The target is a PqqD family protein from Priestia megaterium.

Target sequence: MNFQTSQNVVFTETDGEAVVLDIESGIYFGLDEVGVDIWKLIEQHGSSDKVKKNMLKMYDVQEEVLEVQLHTFLESLLEKGLITSV

Starting nanobody, numbered sequentially along the chain: QVQLQESGGGLVQAGGSLKLSCTASGLTISTYNMGWFRQIARKKREFVASIESGGGRTNYLDSVKGRFIISRDDAKNTLYLQMNSLKPEDTAVYYCAAWMPFTRPDSGYGVDYWGQGTQVTVSS

In silico complex, binder last:
Amino acid sequence: MNFQTSQNVVFTETDGEAVVLDIESGIYFGLDEVGVDIWKLIEQHGSSDKVKKNMLKMYDVQEEVLEVQLHTFLESLLEKGLITSV
Amino acid sequence: QVQLQESGGGLVQAGGSLKLSCTASGLTISTYNMGWFRQIARKKREFVASIESGGGRTNYLDSVKGRFIISRDDAKNTLYLQMNSLKPEDTAVYYCAAWMPFTRPDSGYGVDYWGQGTQVTVSS
Repeated sequence: MNFQTSQNVVFTETDGEAVVLDIESGIYFGLDEVGVDIWKLIEQHGSSDKVKKNMLKMYDVQEEVLEVQLHTFLESLLEKGLITSV
Repeated sequence: QVQLQESGGGLVQAGGSLKLSCTASGLTISTYNMGWFRQIARKKREFVASIESGGGRTNYLDSVKGRFIISRDDAKNTLYLQMNSLKPEDTAVYYCAAWMPFTRPDSGYGVDYWGQGTQVTVSS
């Protein structure tokens, strides 16, 4: 699945965490350190498979657990309009 | 339909204990971060405790550390909050919450699903 981040999103990183704000909708929330890595990988690669592969190299986590968590996260971002499918 | 249903609230004397439960339907909680927020009269909902998906890492509001214990039973699709050494200041409506992994809700922003709330009243 391929994605890109929305042009309406302001991303502000502080101390390895970040705040995400959609300037059109006013949706606002925080990304923890892992969420920041995923966001950056979406911007860099745009592919959920490549994001997963990179995350498995960066973190000591079971692939099955990461896969389900990542799917849940990406679907929520898509539903909120913070990323779009391409 | 996703529903989060709290139970276990009630009236208790200061120094007492209560255990809250939150059972989910229409949602498999194992992939979600889960937590408790509370709303004290005329204030925004405040974070109380969270437990992460996958790893079980917990986080607590400073004023409840050492008194409250969050836990989850993913097989029962249920979140718990053990509240010990309760104080009148803990009086609030307590809400079960679920949000996506890799995020941190701020004062309730970023929560995907809320429960209906359960009243906890601590008398002096």

Every structure and every gain or loss in binding described here is a computed prediction, not a measurement.

The first mutant is T31A/G54Y. The nanobody's Thr31, in CDR1, rests against target Val68 and hydrogen-bonds to Thr72, while its Gly54, in CDR2, only grazes target Val65 and Gln69. The modelled interface improves, and this becomes the working design. Ala31 makes little contact, but Tyr54 lies across the target's helical residues Val65, Val68 and Gln69. The added packing may help, though neither change can be credited alone.

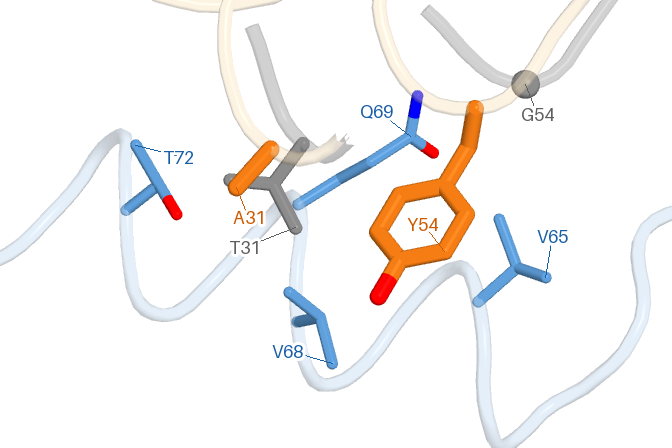
T31A/G54Y beside target Val65, Val68, Gln69 and Thr72, with old side chains in gray, new ones in orange and target residues in blue. Throughout, dashed lines are the polar contacts of just the one model drawn; the text counts only contacts that most of the models share.

Y32T replaces a CDR1 ring that leans on target Thr72. The modelled interface is about as good as before, so the working design stands. Thr32 finds no lasting contact and the nanobody shifts. Its Ala31 backbone and Asn33 gain hydrogen bonds to target Gln69 and Asp32, respectively, while its Ser53 and Tyr54 lose contacts and its Glu52 nears the like-charged target Glu17. The gains and losses may cancel.

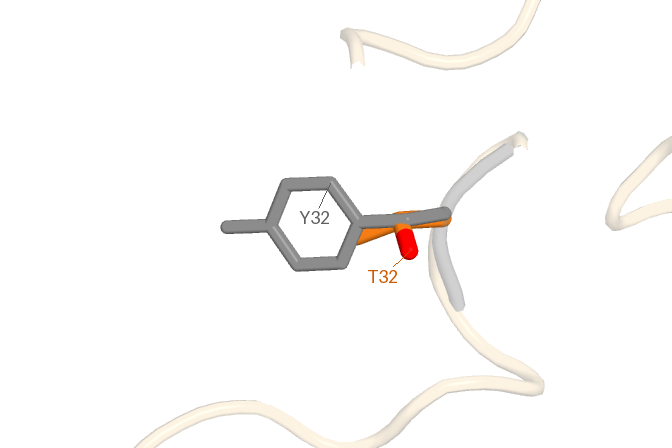
Y32T, with the earlier binder laid onto the new pose and no target residue near enough to draw.

F102L/Y109G alters CDR3. Phe102 nestles among target Val34, Gly35, Ile38, Gln69 and Phe73, with a backbone hydrogen bond to target Asp32, and Tyr109 lies against target Tyr28. This mutant is expected to be a much weaker binder. Leu102 keeps the backbone bond but no longer reaches Ile38 or Gln69, and Gly109 leaves Tyr28. Either loss of aromatic packing could be responsible.

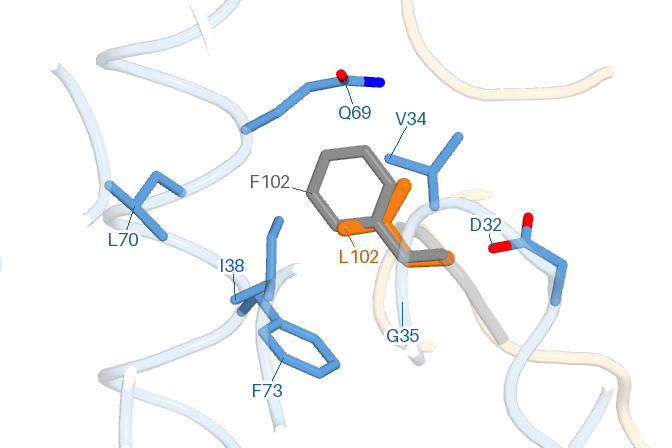
F102L among target Asp32, Val34, Gly35, Ile38, Gln69 and Phe73.

Y32W returns to the CDR1 tyrosine that sits on target Thr72. The modelled interface improves, and Trp32 joins the working design. Its partner is still Thr72, so no new contact explains the gain, although the broader indole ring may cover that part of the helix better.

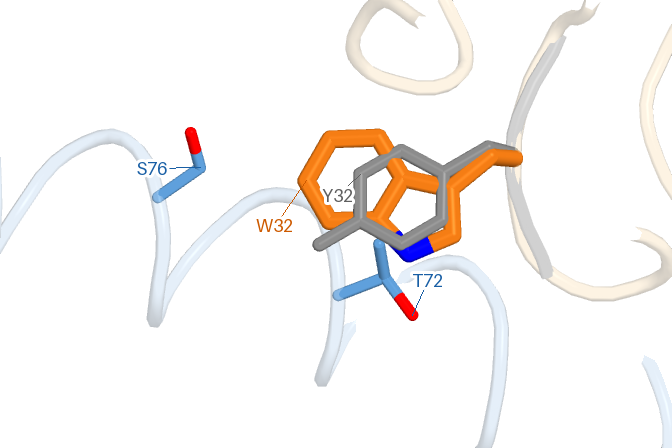
Y32W next to target Thr72 and Ser76.

W32S/F102T puts small polar residues in place of the tryptophan on target Thr72 and the phenylalanine between target Val34, Ile38 and Phe73. The modelled interface deteriorates sharply. The nanobody has no reliable placement, so new contacts cannot be read. Since a small residue was tolerated at binder position 32 earlier, suspicion falls mainly on the loss of Phe102.

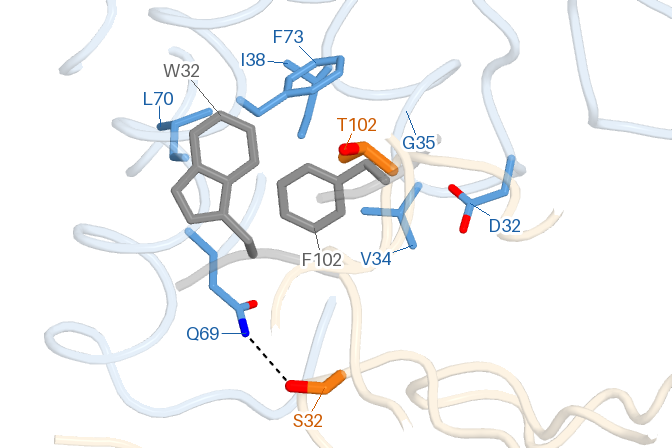
W32S/F102T, with target Asp32, Val34, Gly35, Ile38 and Phe73.

Next is M100E/T103S, in CDR3. In the working design, Met100 spreads over target Phe29, Phe73, Ser76, Leu77 and Lys80, and Thr103 touches the same phenylalanines. A much weaker binder is expected. Glu100 merely brushes target Thr72, Ser103 keeps only Phe29, and the pose shifts, costing the nanobody's Trp32, Ser53 and Tyr54 contacts despite new hydrogen bonds elsewhere. A carboxylate probably suits this largely hydrophobic patch poorly, and serine offers it one methyl group less than threonine.

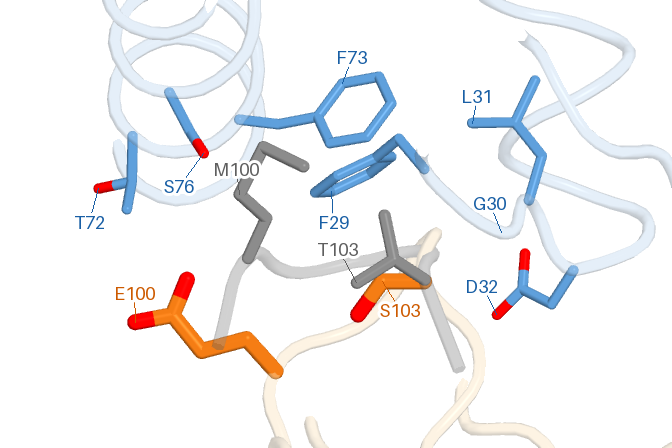
M100E/T103S near target Phe29, Thr72, Phe73 and Ser76.

T103I/Y109K changes the threonine against target Phe29 and Phe73 and the tyrosine against target Tyr28. The modelled interface deteriorates. Lys109 still lies on Tyr28, while Ile103 retains Phe29 but loses Phe73. Isoleucine may fit less well despite being more hydrophobic, or lysine may be a poor substitute for a ring.

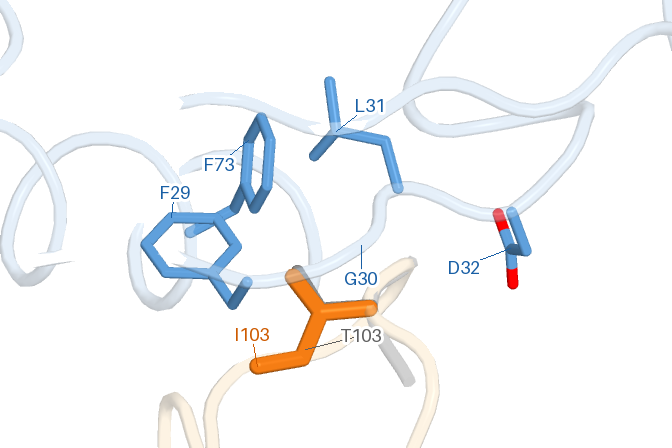
T103I beside target Phe29, Gly30, Leu31 and Phe73.

D106S shortens a CDR3 aspartate that touches and hydrogen-bonds to target Tyr28. Predicted binding is essentially unchanged, and the working design keeps Asp106. Ser106 has no persistent partner, which suggests the bond was worth little, as is common when water can take a partner's place.

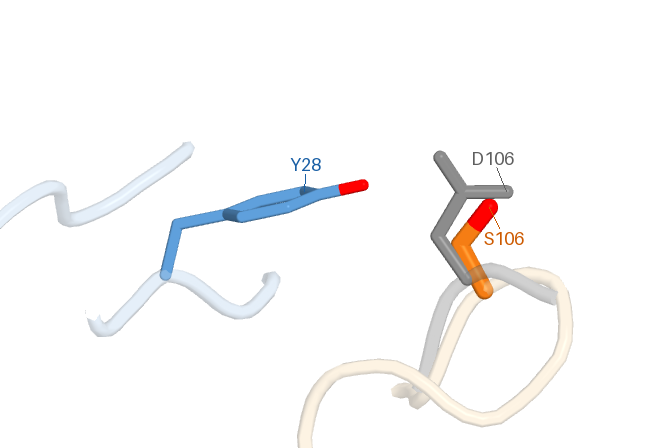
D106S beside target Tyr28.

W32Y/T103S restores the original ring over target Thr72 and trims the threonine that meets target Phe29 and Phe73. The mutant is expected to be a weaker binder. Tyr32 still rests on Thr72, but Ser103 lets go of both phenylalanines. The nanobody's Phe102 also loses target Gly35, while its Tyr109 picks up target Ile27. Undoing Y32W plausibly explains some of the decline. It is milder than with M100E/T103S, hinting that M100E did much of the damage there.

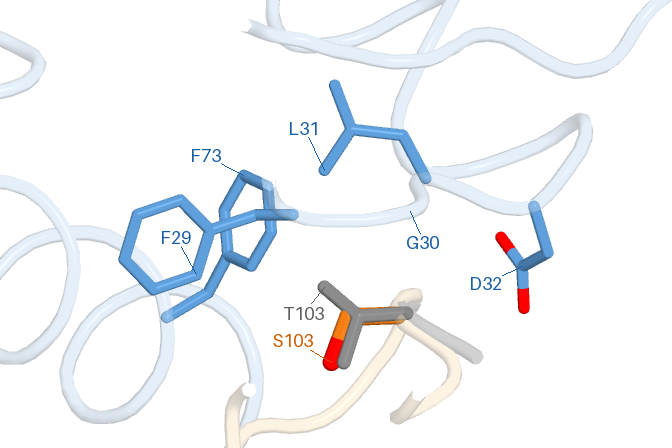
T103S with target Phe29, Gly30, Leu31, Asp32 and Phe73.

Y54G/G55E, in CDR2, removes the tyrosine covering target Val65, Val68 and Gln69 and replaces a glycine that has no regular contact. The modelled interface improves, and both changes enter the working design. Gly54 only skims Val65 and Gln69, and Glu55 has no steady partner, so the contacts do not explain the result. Tyr54 is evidently dispensable here, a warning against reading the first mutant's gain from its most visible contact.

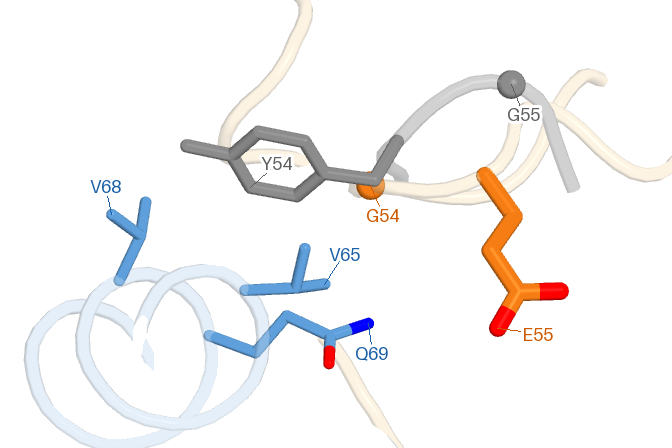
Y54G/G55E near target Val65, Val68 and Gln69.

D112H replaces the CDR3 aspartate that forms a salt bridge with target Lys80. The modelled interface deteriorates badly. His112 settles against target Ser76 and Lys80 and hydrogen-bonds to Glu79, but it cannot supply a negative charge. Because this change comes alone, it is good evidence that the charge pair matters more than the contacts that replace it.

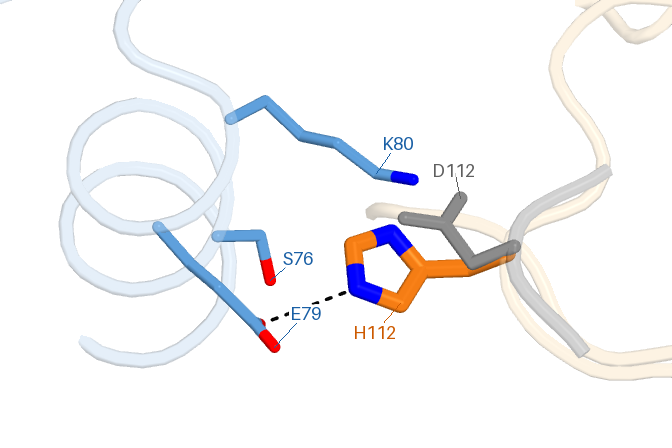
D112H beside target Ser76, Glu79 and Lys80.

F102I changes only the CDR3 ring that reaches target Val34, Gly35, Ile38, Gln69 and Phe73. The expected result is a far weaker binder, with no dependable pose. Hydrophobicity alone is apparently not enough. Isoleucine is shorter and branches next to the backbone, so it probably cannot fill the space that a flat ring occupies.

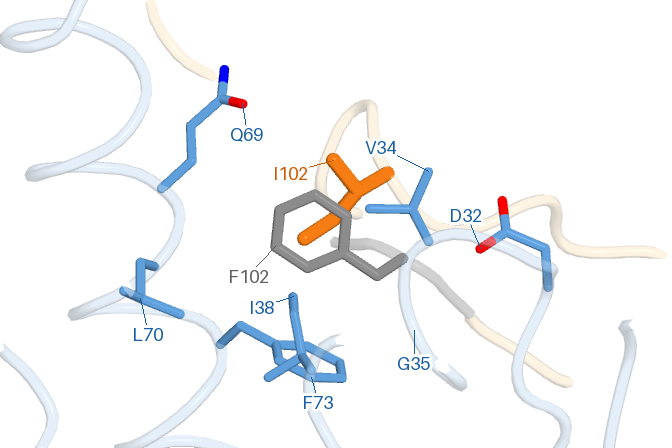
F102I among target Asp32, Val34, Gly35, Ile38, Gln69 and Phe73.

A31L/P101L alters residues facing the same target helix. The nanobody's Ala31 now hydrogen-bonds through its backbone to target Thr72, and Pro101, in CDR3, sits against target Gln69 and Thr72. The modelled interface deteriorates greatly, and no trustworthy arrangement emerges. Either leucine might crowd the helix, and losing proline could also loosen the loop just before Phe102.

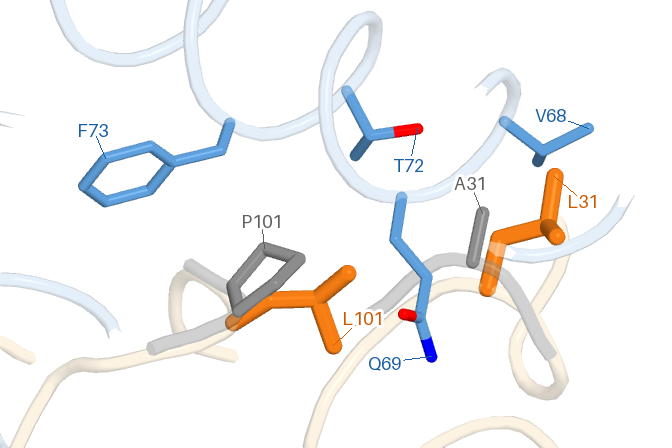
A31L/P101L by target Val68, Gln69, Thr72 and Phe73.

F102L/D106S pairs changes seen before, at the ring beside target Ile38 and Phe73 and the aspartate bonded to target Tyr28. This mutant is expected to bind far more weakly, and its position on the target is uncertain. D106S alone made little difference in an earlier working design, so F102L is the likely cause, in keeping with the other replacements of Phe102.

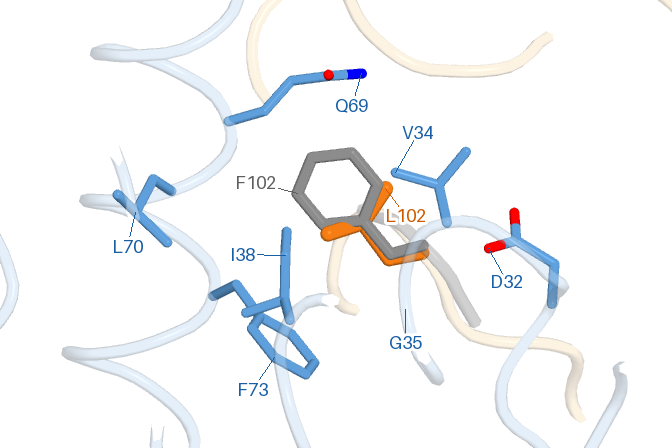
F102L with target Asp32, Val34, Gly35, Ile38, Gln69 and Phe73.

P101Y/G110A enlarges the proline on target Gln69 and Thr72 and a CDR3 glycine that lightly touches target Tyr28 and Phe29. The modelled interface deteriorates severely, leaving the docking unresolved. Tyrosine may be too bulky for the proline's place, though alanine could also disturb a loop shape that relies on glycine.

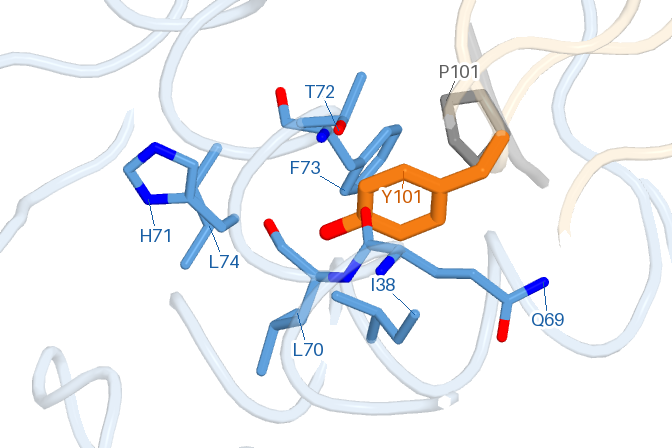
P101Y, with the mutant laid onto the earlier pose, near target Ile38, Gln69, Leu70, Thr72 and Phe73.

P101Q/Y109G puts a flexible polar residue at the proline's contact with target Gln69 and Thr72, and removes the ring on target Tyr28. A far weaker binder is expected, again without a credible pose. Aliphatic, aromatic and polar replacements for Pro101 have now all fared poorly. That suggests its compact, rigid ring matters, although each came with a second change.

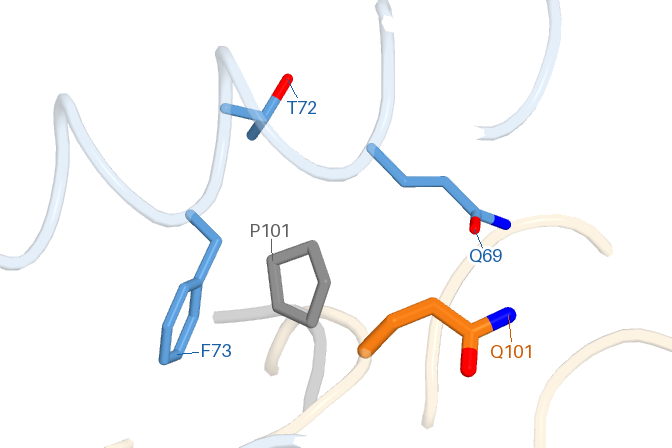
P101Q against target Gln69, Thr72 and Phe73.

S53D/R104L spans CDR2 and CDR3. Ser53 hydrogen-bonds to target Gln69 through both backbone and side chain. Arg104 forms a salt bridge with target Glu17, lies against target Asp32 and pairs its backbone with that of target Gly30. The modelled interface deteriorates steeply. Asp53 keeps a hydrogen bond to Gln69 but loses the backbone one. Leu104 keeps its backbone pairing and touches Glu17, Leu31 and Asp32, but without a salt bridge. Both changes make the nanobody more negative, which probably suits this acidic region poorly.

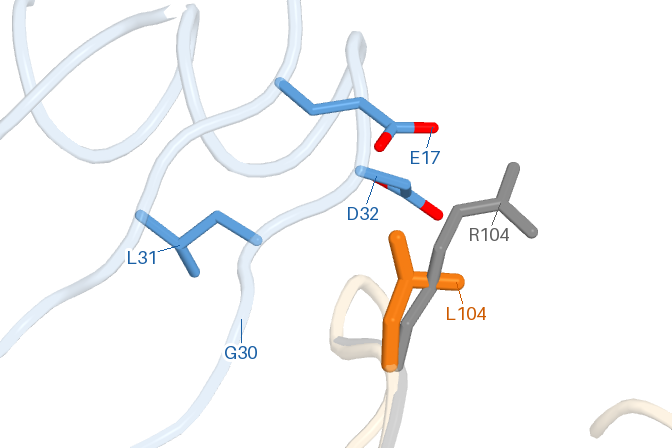
R104L beside target Glu17, Gly30, Leu31 and Asp32.

R104Y/G110D replaces the arginine paired with target Glu17 and the glycine near target Tyr28 and Phe29. The mutant is expected to be a weaker binder. Tyr104 hydrogen-bonds to Glu17, preserves the backbone link to Gly30 and adds packing, while Asp110 meets Phe29. Target Phe73 loses the nanobody's Thr103 but gains its Pro101. A neutral hydrogen bond may only partly replace the salt bridge, though Asp110 could share the blame.

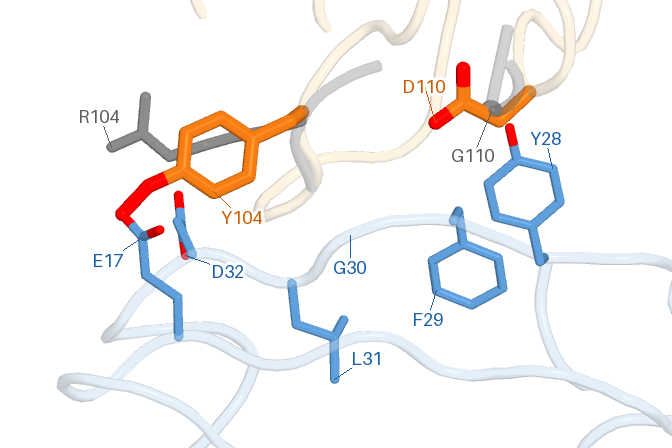
R104Y/G110D with target Glu17, Tyr28, Phe29, Gly30, Leu31 and Asp32.

The best design overall is the working design reached with Y54G/G55E. It differs from the start by T31A/Y32W/G55E, has a confidently modelled interface and is expected to be a much stronger binder.

Final sequence: QVQLQESGGGLVQAGGSLKLSCTASGLTISAWNMGWFRQIARKKREFVASIESGEGRTNYLDSVKGRFIISRDDAKNTLYLQMNSLKPEDTAVYYCAAWMPFTRPDSGYGVDYWGQGTQVTVSS

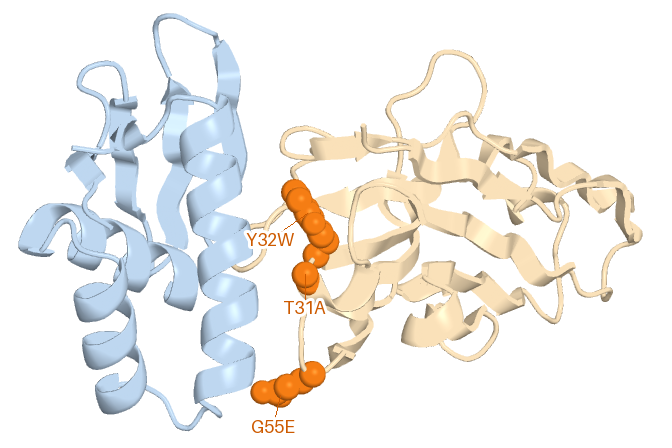
The final complex, with the target in pale blue, the binder in pale orange and side chains that differ from the start as orange spheres.

The predictions favor a binder that keeps its CDR3 core intact. The clearest requirement is Phe102, whose ring fits among target Val34, Gly35, Ile38 and Phe73, and for which smaller aliphatic or polar residues are poor substitutes. Paired changes suggest keeping hydrophobic Met100 and compact Thr103 on target Phe29 and Phe73, rigid Pro101 against the helix, and aromatic Tyr109 on target Tyr28.

Around that core, the predictions favor complementary charges: binder Asp112 for target Lys80 and, less certainly, binder Arg104 for target Glu17. In CDR1 they prefer tryptophan at position 32, over target Thr72. The best design also has a small residue at 31, Ser53 bonded to target Gln69, and Glu55, whose role is unexplained. The binder's Tyr54 and Asp106 contacts appear optional. The changes to avoid are shrinking Phe102, putting a charge at position 100, adding bulk at 101, and trading either salt bridge for extra neutral contacts.